# Mutating a nanobody against human CD70

CD70 is a TNF-family protein that serves as the ligand for the immune receptor CD27. The target was its TNF homology domain, at a site made of β-strands and neighbouring loops.

Target sequence: DVAELQLNHTGPQQDPRLYWQGGPALGRSFLHGPELDKGQLRIHRDGIYMVHIQVTLAICSSTTASRHHPTTLAVGICSPASRSISLLRLSFHQGCTIASQRLTPLARGDTLCTNLTGTLLPSRNTDETFFGVQWV

Starting nanobody: EVQLVESGGGLVQPGGSLTLSCAASGFTIEDYVMAWYRQAPGKKRELVAGINEDGRTYYMDSVKGRFTISRDNAKNSVYLQMNSLRAEDTAVYYCAAFQVNRFRLFSITKYWGQGTLVTVSS

Backbone model:
Amino acid sequence: DVAELQLNHTGPQQDPRLYWQGGPALGRSFLHGPELDKGQLRIHRDGIYMVHIQVTLAICSSTTASRHHPTTLAVGICSPASRSISLLRLSFHQGCTIASQRLTPLARGDTLCTNLTGTLLPSRNTDETFFGVQWV
Amino acid sequence: EVQLVESGGGLVQPGGSLTLSCAASGFTIEDYVMAWYRQAPGKKRELVAGINEDGRTYYMDSVKGRFTISRDNAKNSVYLQMNSLRAEDTAVYYCAAFQVNRFRLFSITKYWGQGTLVTVSS
Repeated sequence: DVAELQLNHTGPQQDPRLYWQGGPALGRSFLHGPELDKGQLRIHRDGIYMVHIQVTLAICSSTTASRHHPTTLAVGICSPASRSISLLRLSFHQGCTIASQRLTPLARGDTLCTNLTGTLLPSRNTDETFFGVQWV
Repeated sequence: EVQLVESGGGLVQPGGSLTLSCAASGFTIEDYVMAWYRQAPGKKRELVAGINEDGRTYYMDSVKGRFTISRDNAKNSVYLQMNSLRAEDTAVYYCAAFQVNRFRLFSITKYWGQGTLVTVSS
């Protein structure tokens, strides 16, 4: 099981989620096993997974990633509620790009969500903003 | 030399209990995701339980409430307490260790034990 997703869009007002897209028609993105459900990644097989994400802010310098109001990136299991946990939580206070990865057990039916909280917008470039999982 | 060595397997009656142990050498488990897998004859190996470096656990549905994974970083060991054993639990149980390789993008270090047989039979 493996997925490599590119950014589709950000959420509407009051929704901090990033919405993802993938598949063979989109070139560099793909899914083999996991599925997208309304722009969120759903796991179909129990296992240990490597979860990885990179987000680059679109209009950003090191001074615009202010320490008073930092833009933050979070990845977690958002469904089902009984399994809801945070997996990664990161802040852009020293740069415009965050890349991170973690190994974690995931269960069939888990949905992974990604939140970008703050005033800055992510880059839509596929080599700057991407999200994926790899079954181990 | 890196090794994971399982012990504690054996023959047990249905409803019985066993504790499996996994002792690591050649590396420290502190920064590894540790897991127990099992493989019954003619079946694919499956994840039974996992425990990440901060102690959060995962269990397959069929063992929830019956099995408990734990880690003891000071003893460099991982355990699987198996209670209320059933015939379906008969398998070779493997200990495994996983860590993200920080020097190679998307690369994962994996270590496997040799396995210990658990037979649940009346």

Nothing was measured in a lab: every structure and outcome here was computed. Numbering runs sequentially along each chain, not by an antibody scheme, and residues are the nanobody's unless labelled CD70 or target.

The site mixed hydrophobic CD70 residues (Ile48, Met50, Leu103, Pro105, Val136) with polar ones (Asp46, His52, Gln101, Arg102). The starting nanobody met it mainly through its CDR2 and CDR3 loops. Each design was built on, and compared with, the best one so far, called the parent.

## Design 1: Trp100, Tyr106 and Met110

With tryptophan in place of Val100, tyrosine in place of Phe106 and methionine in place of Lys110, predicted binding fell sharply. The original CDR3 residues had together covered CD70 Met50, His52, Gln101, Leu103 and Val136. The mutant could not be placed reliably, so crowding by tryptophan was only one possible cause.

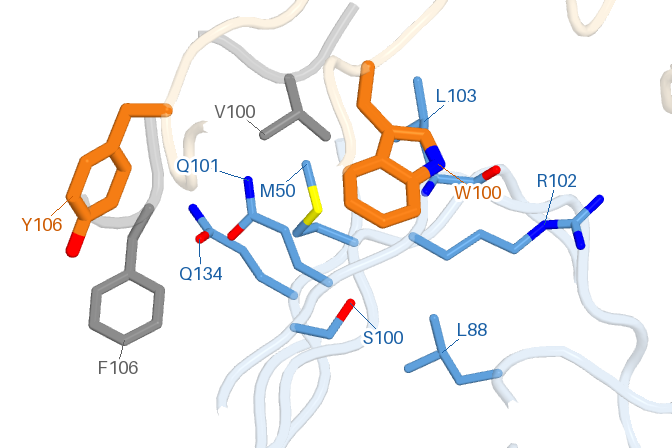
Tryptophan in place of Val100 and tyrosine in place of Phe106 near target Met50, Gln101 and Leu103, with old side chains gray, new ones orange and target residues blue. These views use one predicted model apiece and draw its polar contacts as dashes; the text counts only contacts that most of the models share.

## Design 2: Tyr98, Asn108 and Leu110

The modelled interface with tyrosine in place of Phe98, asparagine in place of Ile108 and leucine in place of Lys110 was likely far worse than the parent's. All three original residues had touched CD70 Val136. No dependable binding arrangement emerged, perhaps because the added polar groups suited this hydrophobic patch poorly.

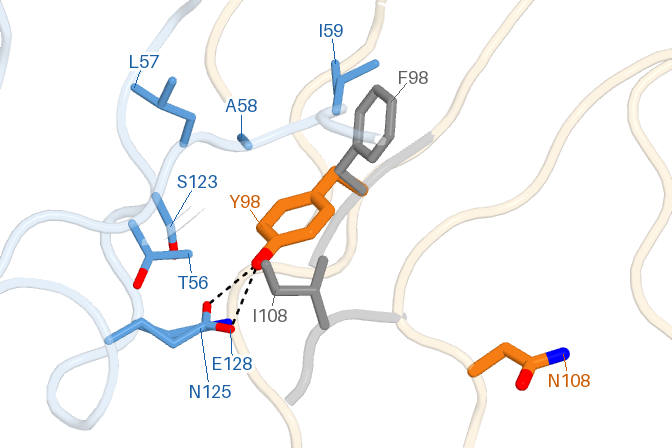
Tyrosine in place of Phe98 and asparagine in place of Ile108, with the parent overlaid on the new pose near target Thr56, Ile59 and Asn125.

## Design 3: Asn106

After asparagine was put in place of Phe106, predicted affinity was about the same, and the parent stayed. The ring had rested on CD70 Met50 and His52, whereas asparagine only grazed target Gln101 and Gln134. Glu53 also lost its salt bridge to CD70 Arg102. Neither ring nor bridge appeared essential.

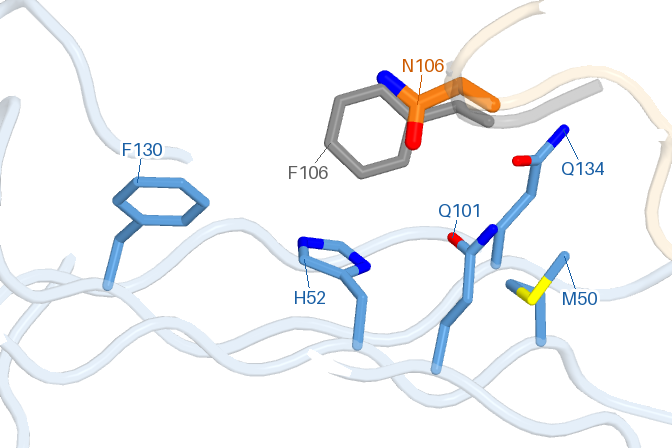
Asparagine in place of Phe106, near target Met50, His52, Gln101 and Gln134.

## Design 4: Ile33, Tyr52 and Glu58

With isoleucine in place of Val33, tyrosine in place of Asn52 and glutamate in place of Tyr58, predicted binding stayed roughly level. The nanobody sat differently, and position 33 moved from CD70 Leu103 to target Met50 and Gln101. Tyr52 leaned on CD70 Arg102, which asparagine had only brushed, and hydrogen-bonded to the target's Leu103 backbone. Position 58 traded its contacts around CD70 Asp46 for a salt bridge to target Arg102. Gains and losses seemingly cancelled, and nothing was kept.

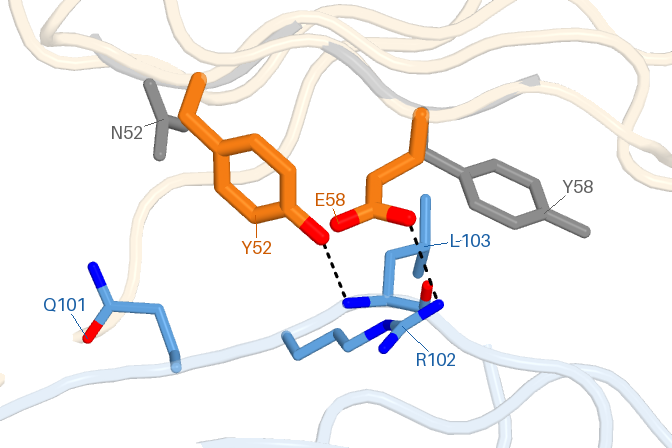
Glutamate in place of Tyr58 and tyrosine in place of Asn52, with the parent overlaid on the new pose near target Arg102 and Leu103.

## Design 5: Thr100, Lys107 and Met108

The computed interface with threonine in place of Val100, lysine in place of Ser107 and methionine in place of Ile108 was likely worse than the parent's. All three positions had bordered CD70 Met50, where added polarity may have been unwelcome. The new structure was too uncertain to tell.

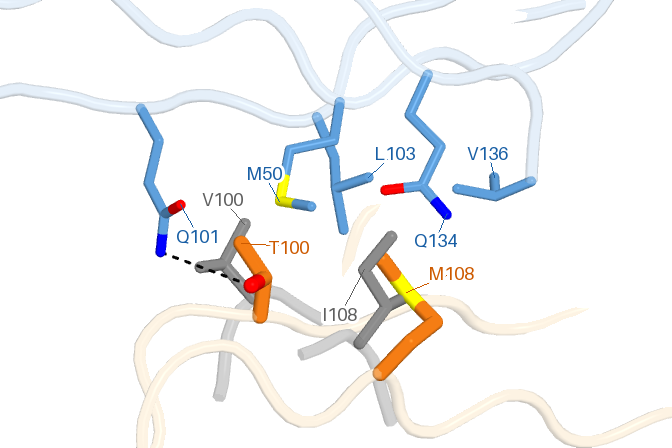
Threonine in place of Val100 and methionine in place of Ile108, near target Met50, Leu103 and Val136.

## Design 6: Tyr98 and Pro102

After tyrosine was put in place of Phe98 and proline in place of the nanobody's Arg102, predicted affinity was much lower, with no trustworthy placement. Phe98 had lain against CD70 Ile48 and Val136, while the arginine had no stable contact. A buried hydroxyl or a stiffened loop could have been responsible.

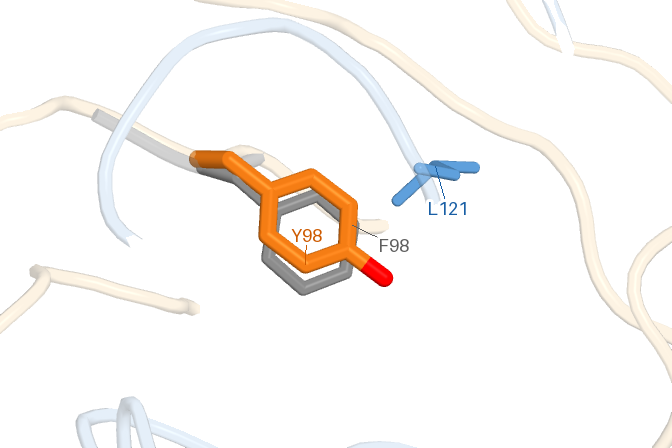
Tyrosine in place of Phe98, with the parent overlaid on the new pose near target Leu121.

## Design 7: Met108

With methionine in place of Ile108, predicted binding rose, and this design replaced the starting nanobody as parent. Methionine kept CD70 Met50 and Val136 but left target Leu103. The nanobody shifted, losing the Glu53 salt bridge while its backbone at 101 and 102 gained hydrogen bonds to CD70 Ser100 and Gln101. The flexible side chain may have let CDR3 resettle. Design 5 had included this mutation too, showing how companions can mask a benefit.

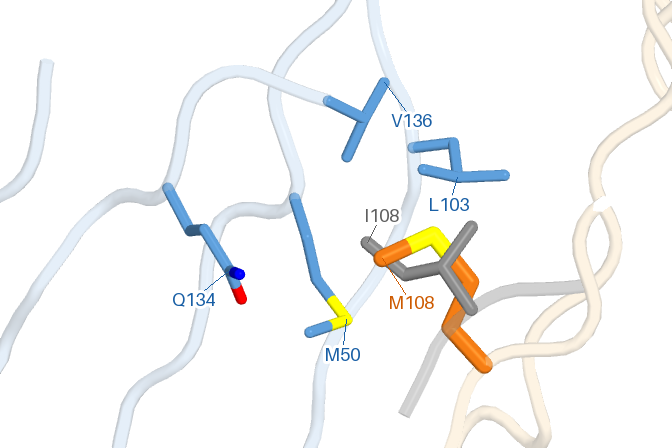
Methionine in place of Ile108, near target Met50, Leu103 and Val136.

## Design 8: Phe58, Leu100 and Leu103

The modelled interface with phenylalanine in place of Tyr58 and leucine in place of both Val100 and Phe103 was likely slightly better than the parent's. Position 58 lost its hydrogen bond to CD70 Asp46, kept target Pro105 and gained target Ile48. The longer Leu100 added CD70 Met50, while position 103 left target Ser100 and only skimmed target Ala99. Extra hydrophobic contact plausibly outweighed the losses, and all three mutations were kept.

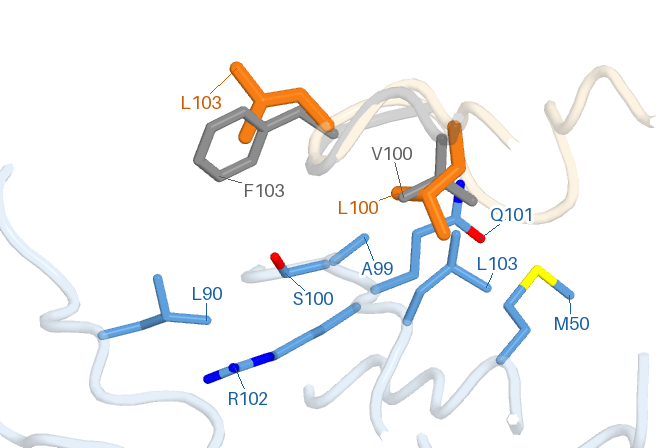
Leucine in place of Val100 and Phe103, near target Met50, Ala99, Ser100 and Gln101.

## Design 9: Phe32, Leu33 and Leu106

After phenylalanine was put in place of Tyr32 and leucine in place of both Val33 and Phe106, predicted affinity was higher, giving a new parent. Position 32 made no lasting contact either way. Leu33 settled onto CD70 Leu103, which valine had scarcely reached. Leu106 exchanged CD70 Phe130 for target Met50, keeping target His52 and a backbone hydrogen bond to target Gln101. Either leucine may have improved the fit.

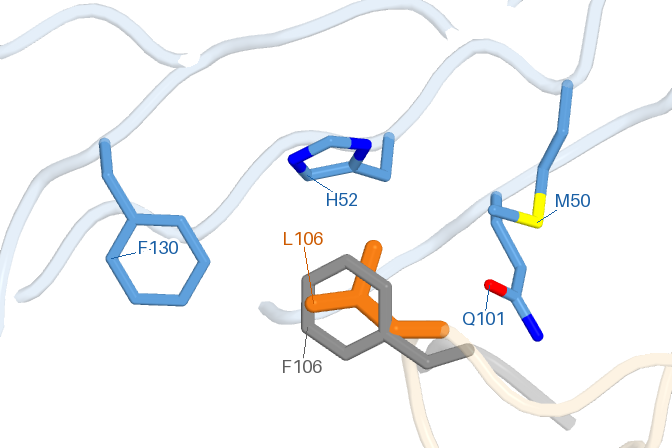
Leucine in place of Phe106, near target Met50, His52, Gln101 and Phe130.

## Design 10: Gln100, Tyr104 and Pro105

With glutamine in place of Leu100, tyrosine in place of Arg104 and proline in place of Leu105, predicted binding fell steeply, and no convincing complex formed. Leu100 had covered CD70 Met50 and Leu103, Arg104's backbone had bonded to target Gln101, and Leu105 had spread from target His52 to target Phe130. A polar amide at 100 was one plausible cost.

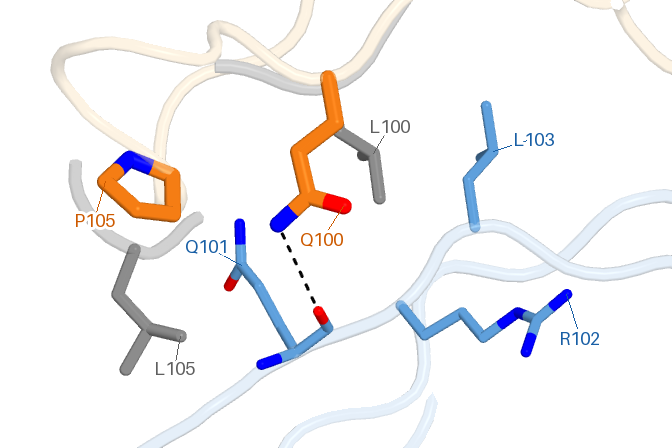
Proline in place of Leu105 and glutamine in place of Leu100, with the parent overlaid on the new pose near target Gln101, Arg102 and Leu103.

## Design 11: Arg99

The computed interface with arginine in place of Gln99 was likely equal to that of the parent, which stayed. Glutamine had no regular partner, and arginine merely brushed CD70 Leu103, suggesting a peripheral position.

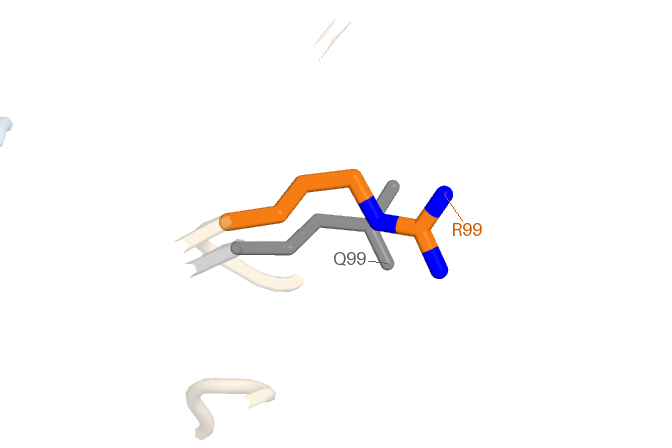
Arginine in place of Gln99, with no target residue close enough to draw.

## Design 12: Tyr33, Tyr98 and Ala106

After tyrosine was put in place of both Leu33 and Phe98 and alanine in place of Leu106, predicted affinity was lower. Tyr33 gained CD70 Ile48, while Tyr98 left that residue for target Leu103. Ala106 kept its backbone hydrogen bond but no longer reached CD70 Met50, and framework contacts with target Arg45 and Trp135 disappeared. The loss could not be assigned to one mutation.

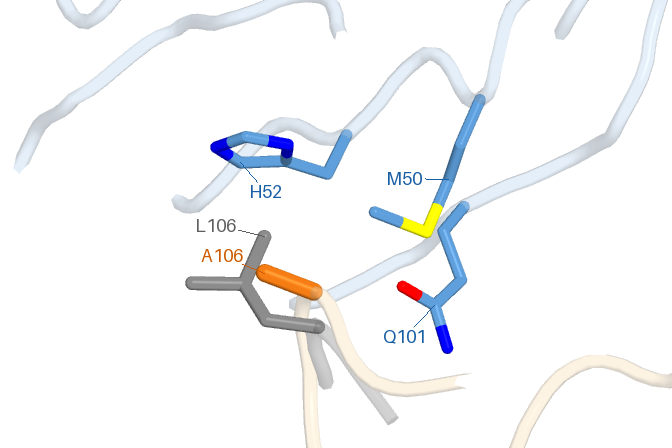
Alanine in place of Leu106, near target Met50, His52 and Gln101.

## Design 13: Asp101, Pro105 and Val108

With aspartate in place of Asn101, proline in place of Leu105 and valine in place of Met108, predicted binding rose slightly, and all three were carried forward. Valine held the same CD70 Met50, Leu103 and Val136 as methionine, while positions 101 and 105 lost their contacts. Leu33 gained target Ile48 and Lys110 gained target Val136, but the contacts did not clearly explain the improvement. Proline, also present in design 10, was evidently tolerable here.

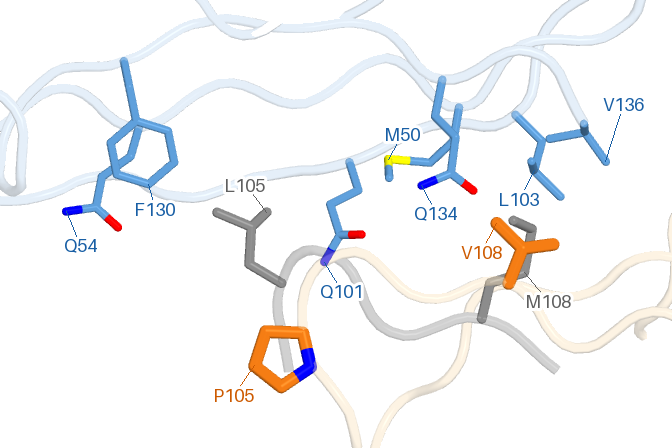
Valine in place of Met108 and proline in place of Leu105, near target Met50, Leu103, Phe130 and Val136.

## Design 14: Phe52 and Pro102

The modelled interface with phenylalanine in place of Asn52 and proline in place of the nanobody's Arg102 was likely better than the parent's, and both were kept. Asn52 had lacked a steady partner, whereas the ring lay against CD70 Pro105, a pairing that often suits aromatic side chains. Position 102 stayed out of regular contact, though proline may have helped by restraining the loop.

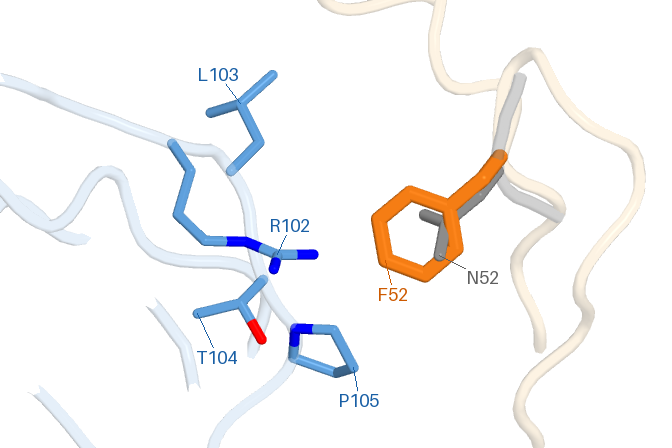
Phenylalanine in place of Asn52, near target Leu103, Thr104 and Pro105.

## Design 15: Ala108

After alanine was put in place of Val108, predicted affinity was lower. Valine's contacts with CD70 Met50, Leu103 and Val136 vanished, and Leu106 also lost target Met50. Alanine was probably too short to fill the space that isoleucine, methionine and valine had each occupied.

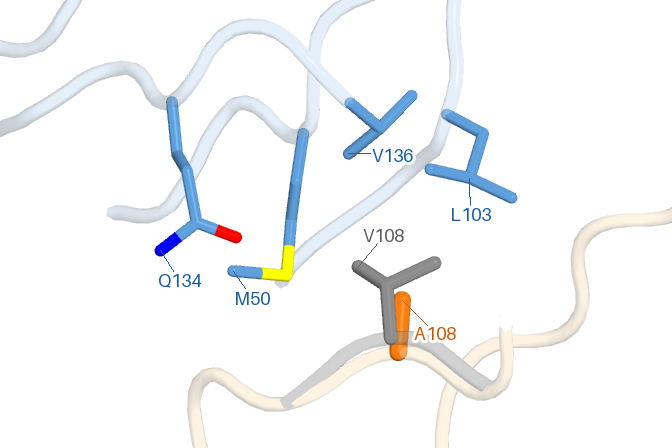
Alanine in place of Val108, near target Met50, Leu103 and Val136.

## Design 16: Gln52, Arg99 and Tyr109

With glutamine in place of Phe52, arginine in place of Gln99 and tyrosine in place of Thr109, predicted binding fell. Position 52 exchanged its ring contact with CD70 Pro105 for a hydrogen bond to the target's Leu103 backbone. Arg99 had been neutral alone and position 109 made no firm contact, so losing the ring seemed the likeliest cause.

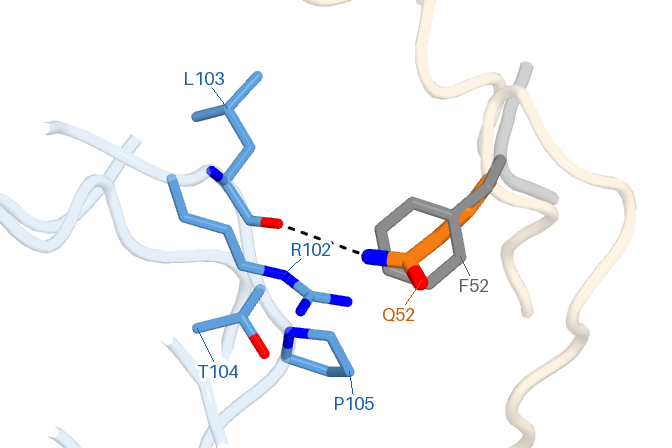
Glutamine in place of Phe52, near target Leu103 and Pro105.

## Design 17: Asn52, Val100 and Phe110

The computed interface with asparagine in place of Phe52, valine in place of Leu100 and phenylalanine in place of Lys110 was likely far worse than the parent's. Those residues had touched CD70 Pro105, Gln101 through Leu103, and Val136, respectively. Two mutations restored starting residues, but without a reliable structure their effect could not be separated from that of Phe110.

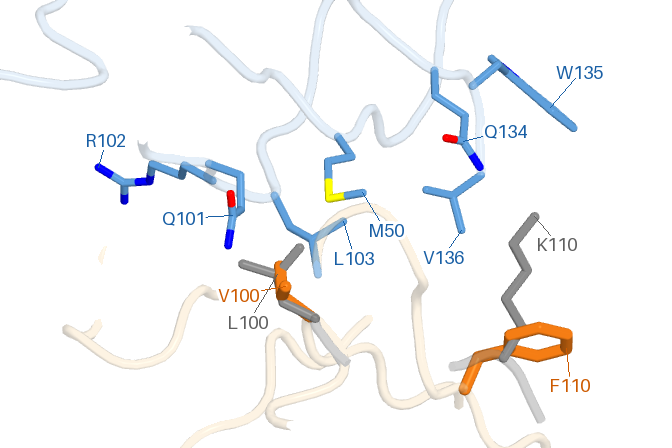
Valine in place of Leu100 and phenylalanine in place of Lys110, near target Gln101, Leu103 and Val136.

## Design 18: Leu58 and Met99

After leucine was put in place of Phe58 and methionine in place of Gln99, predicted affinity was essentially unchanged, and neither was kept. Leu58 retained CD70 Pro105 and swapped target Ile48 for target Ile85, while position 99 still only grazed target Leu103. A smaller hydrophobic residue apparently sufficed at 58.

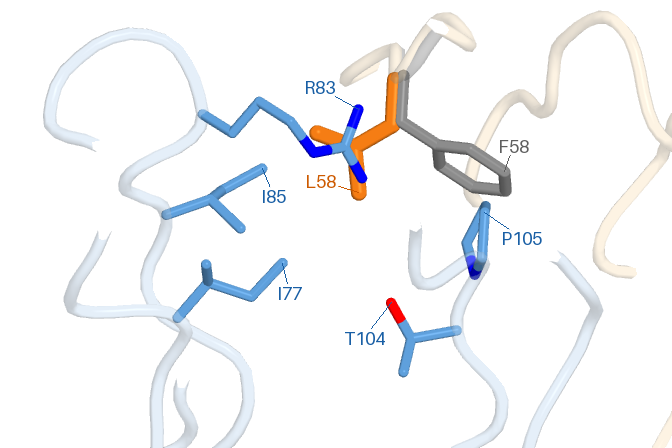
Leucine in place of Phe58, with the parent overlaid on the new pose near target Ile85 and Pro105.

## The resulting nanobody

Design 14 was the best overall, with a confidently modelled interface and far better predicted binding than the start. It combined the mutations of designs 7, 8, 9, 13 and 14, with valine superseding methionine at 108.

Final sequence: EVQLVESGGGLVQPGGSLTLSCAASGFTIEDFLMAWYRQAPGKKRELVAGIFEDGRTFYMDSVKGRFTISRDNAKNSVYLQMNSLRAEDTAVYYCAAFQLDPLRPLSVTKYWGQGTLVTVSS

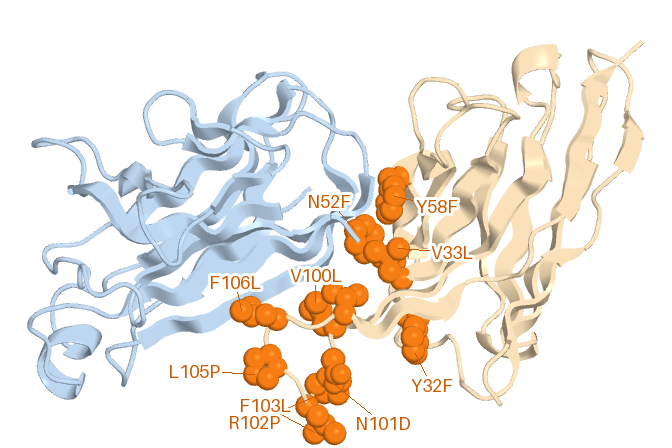
The final complex, with CD70 pale blue, the nanobody pale orange and side chains that differ from the start as orange spheres.

## What CD70 wants from a binder

The predictions favored hydrophobic coverage of CD70 Ile48, Met50, Leu103, Pro105 and Val136. In CDR3, that meant phenylalanine at 98, leucine at 100 and a nonpolar residue larger than alanine at 108, the position best supported by single mutations. Leu106 added contact and a backbone hydrogen bond to target Gln101, although that position had earlier tolerated asparagine. Leu33 and framework Leu47 covered target Ile48, while an aromatic ring at 52 and phenylalanine or leucine at 58 suited target Pro105. Position 99 mattered little, and the Glu53 salt bridge was dispensable.

The predictions argued against alanine at 108. They also disfavored every design that put tryptophan or a polar residue at 100, put tyrosine at 98, or replaced Phe52 or Lys110. Those mutations always came with others, so each is a caution rather than an established cause.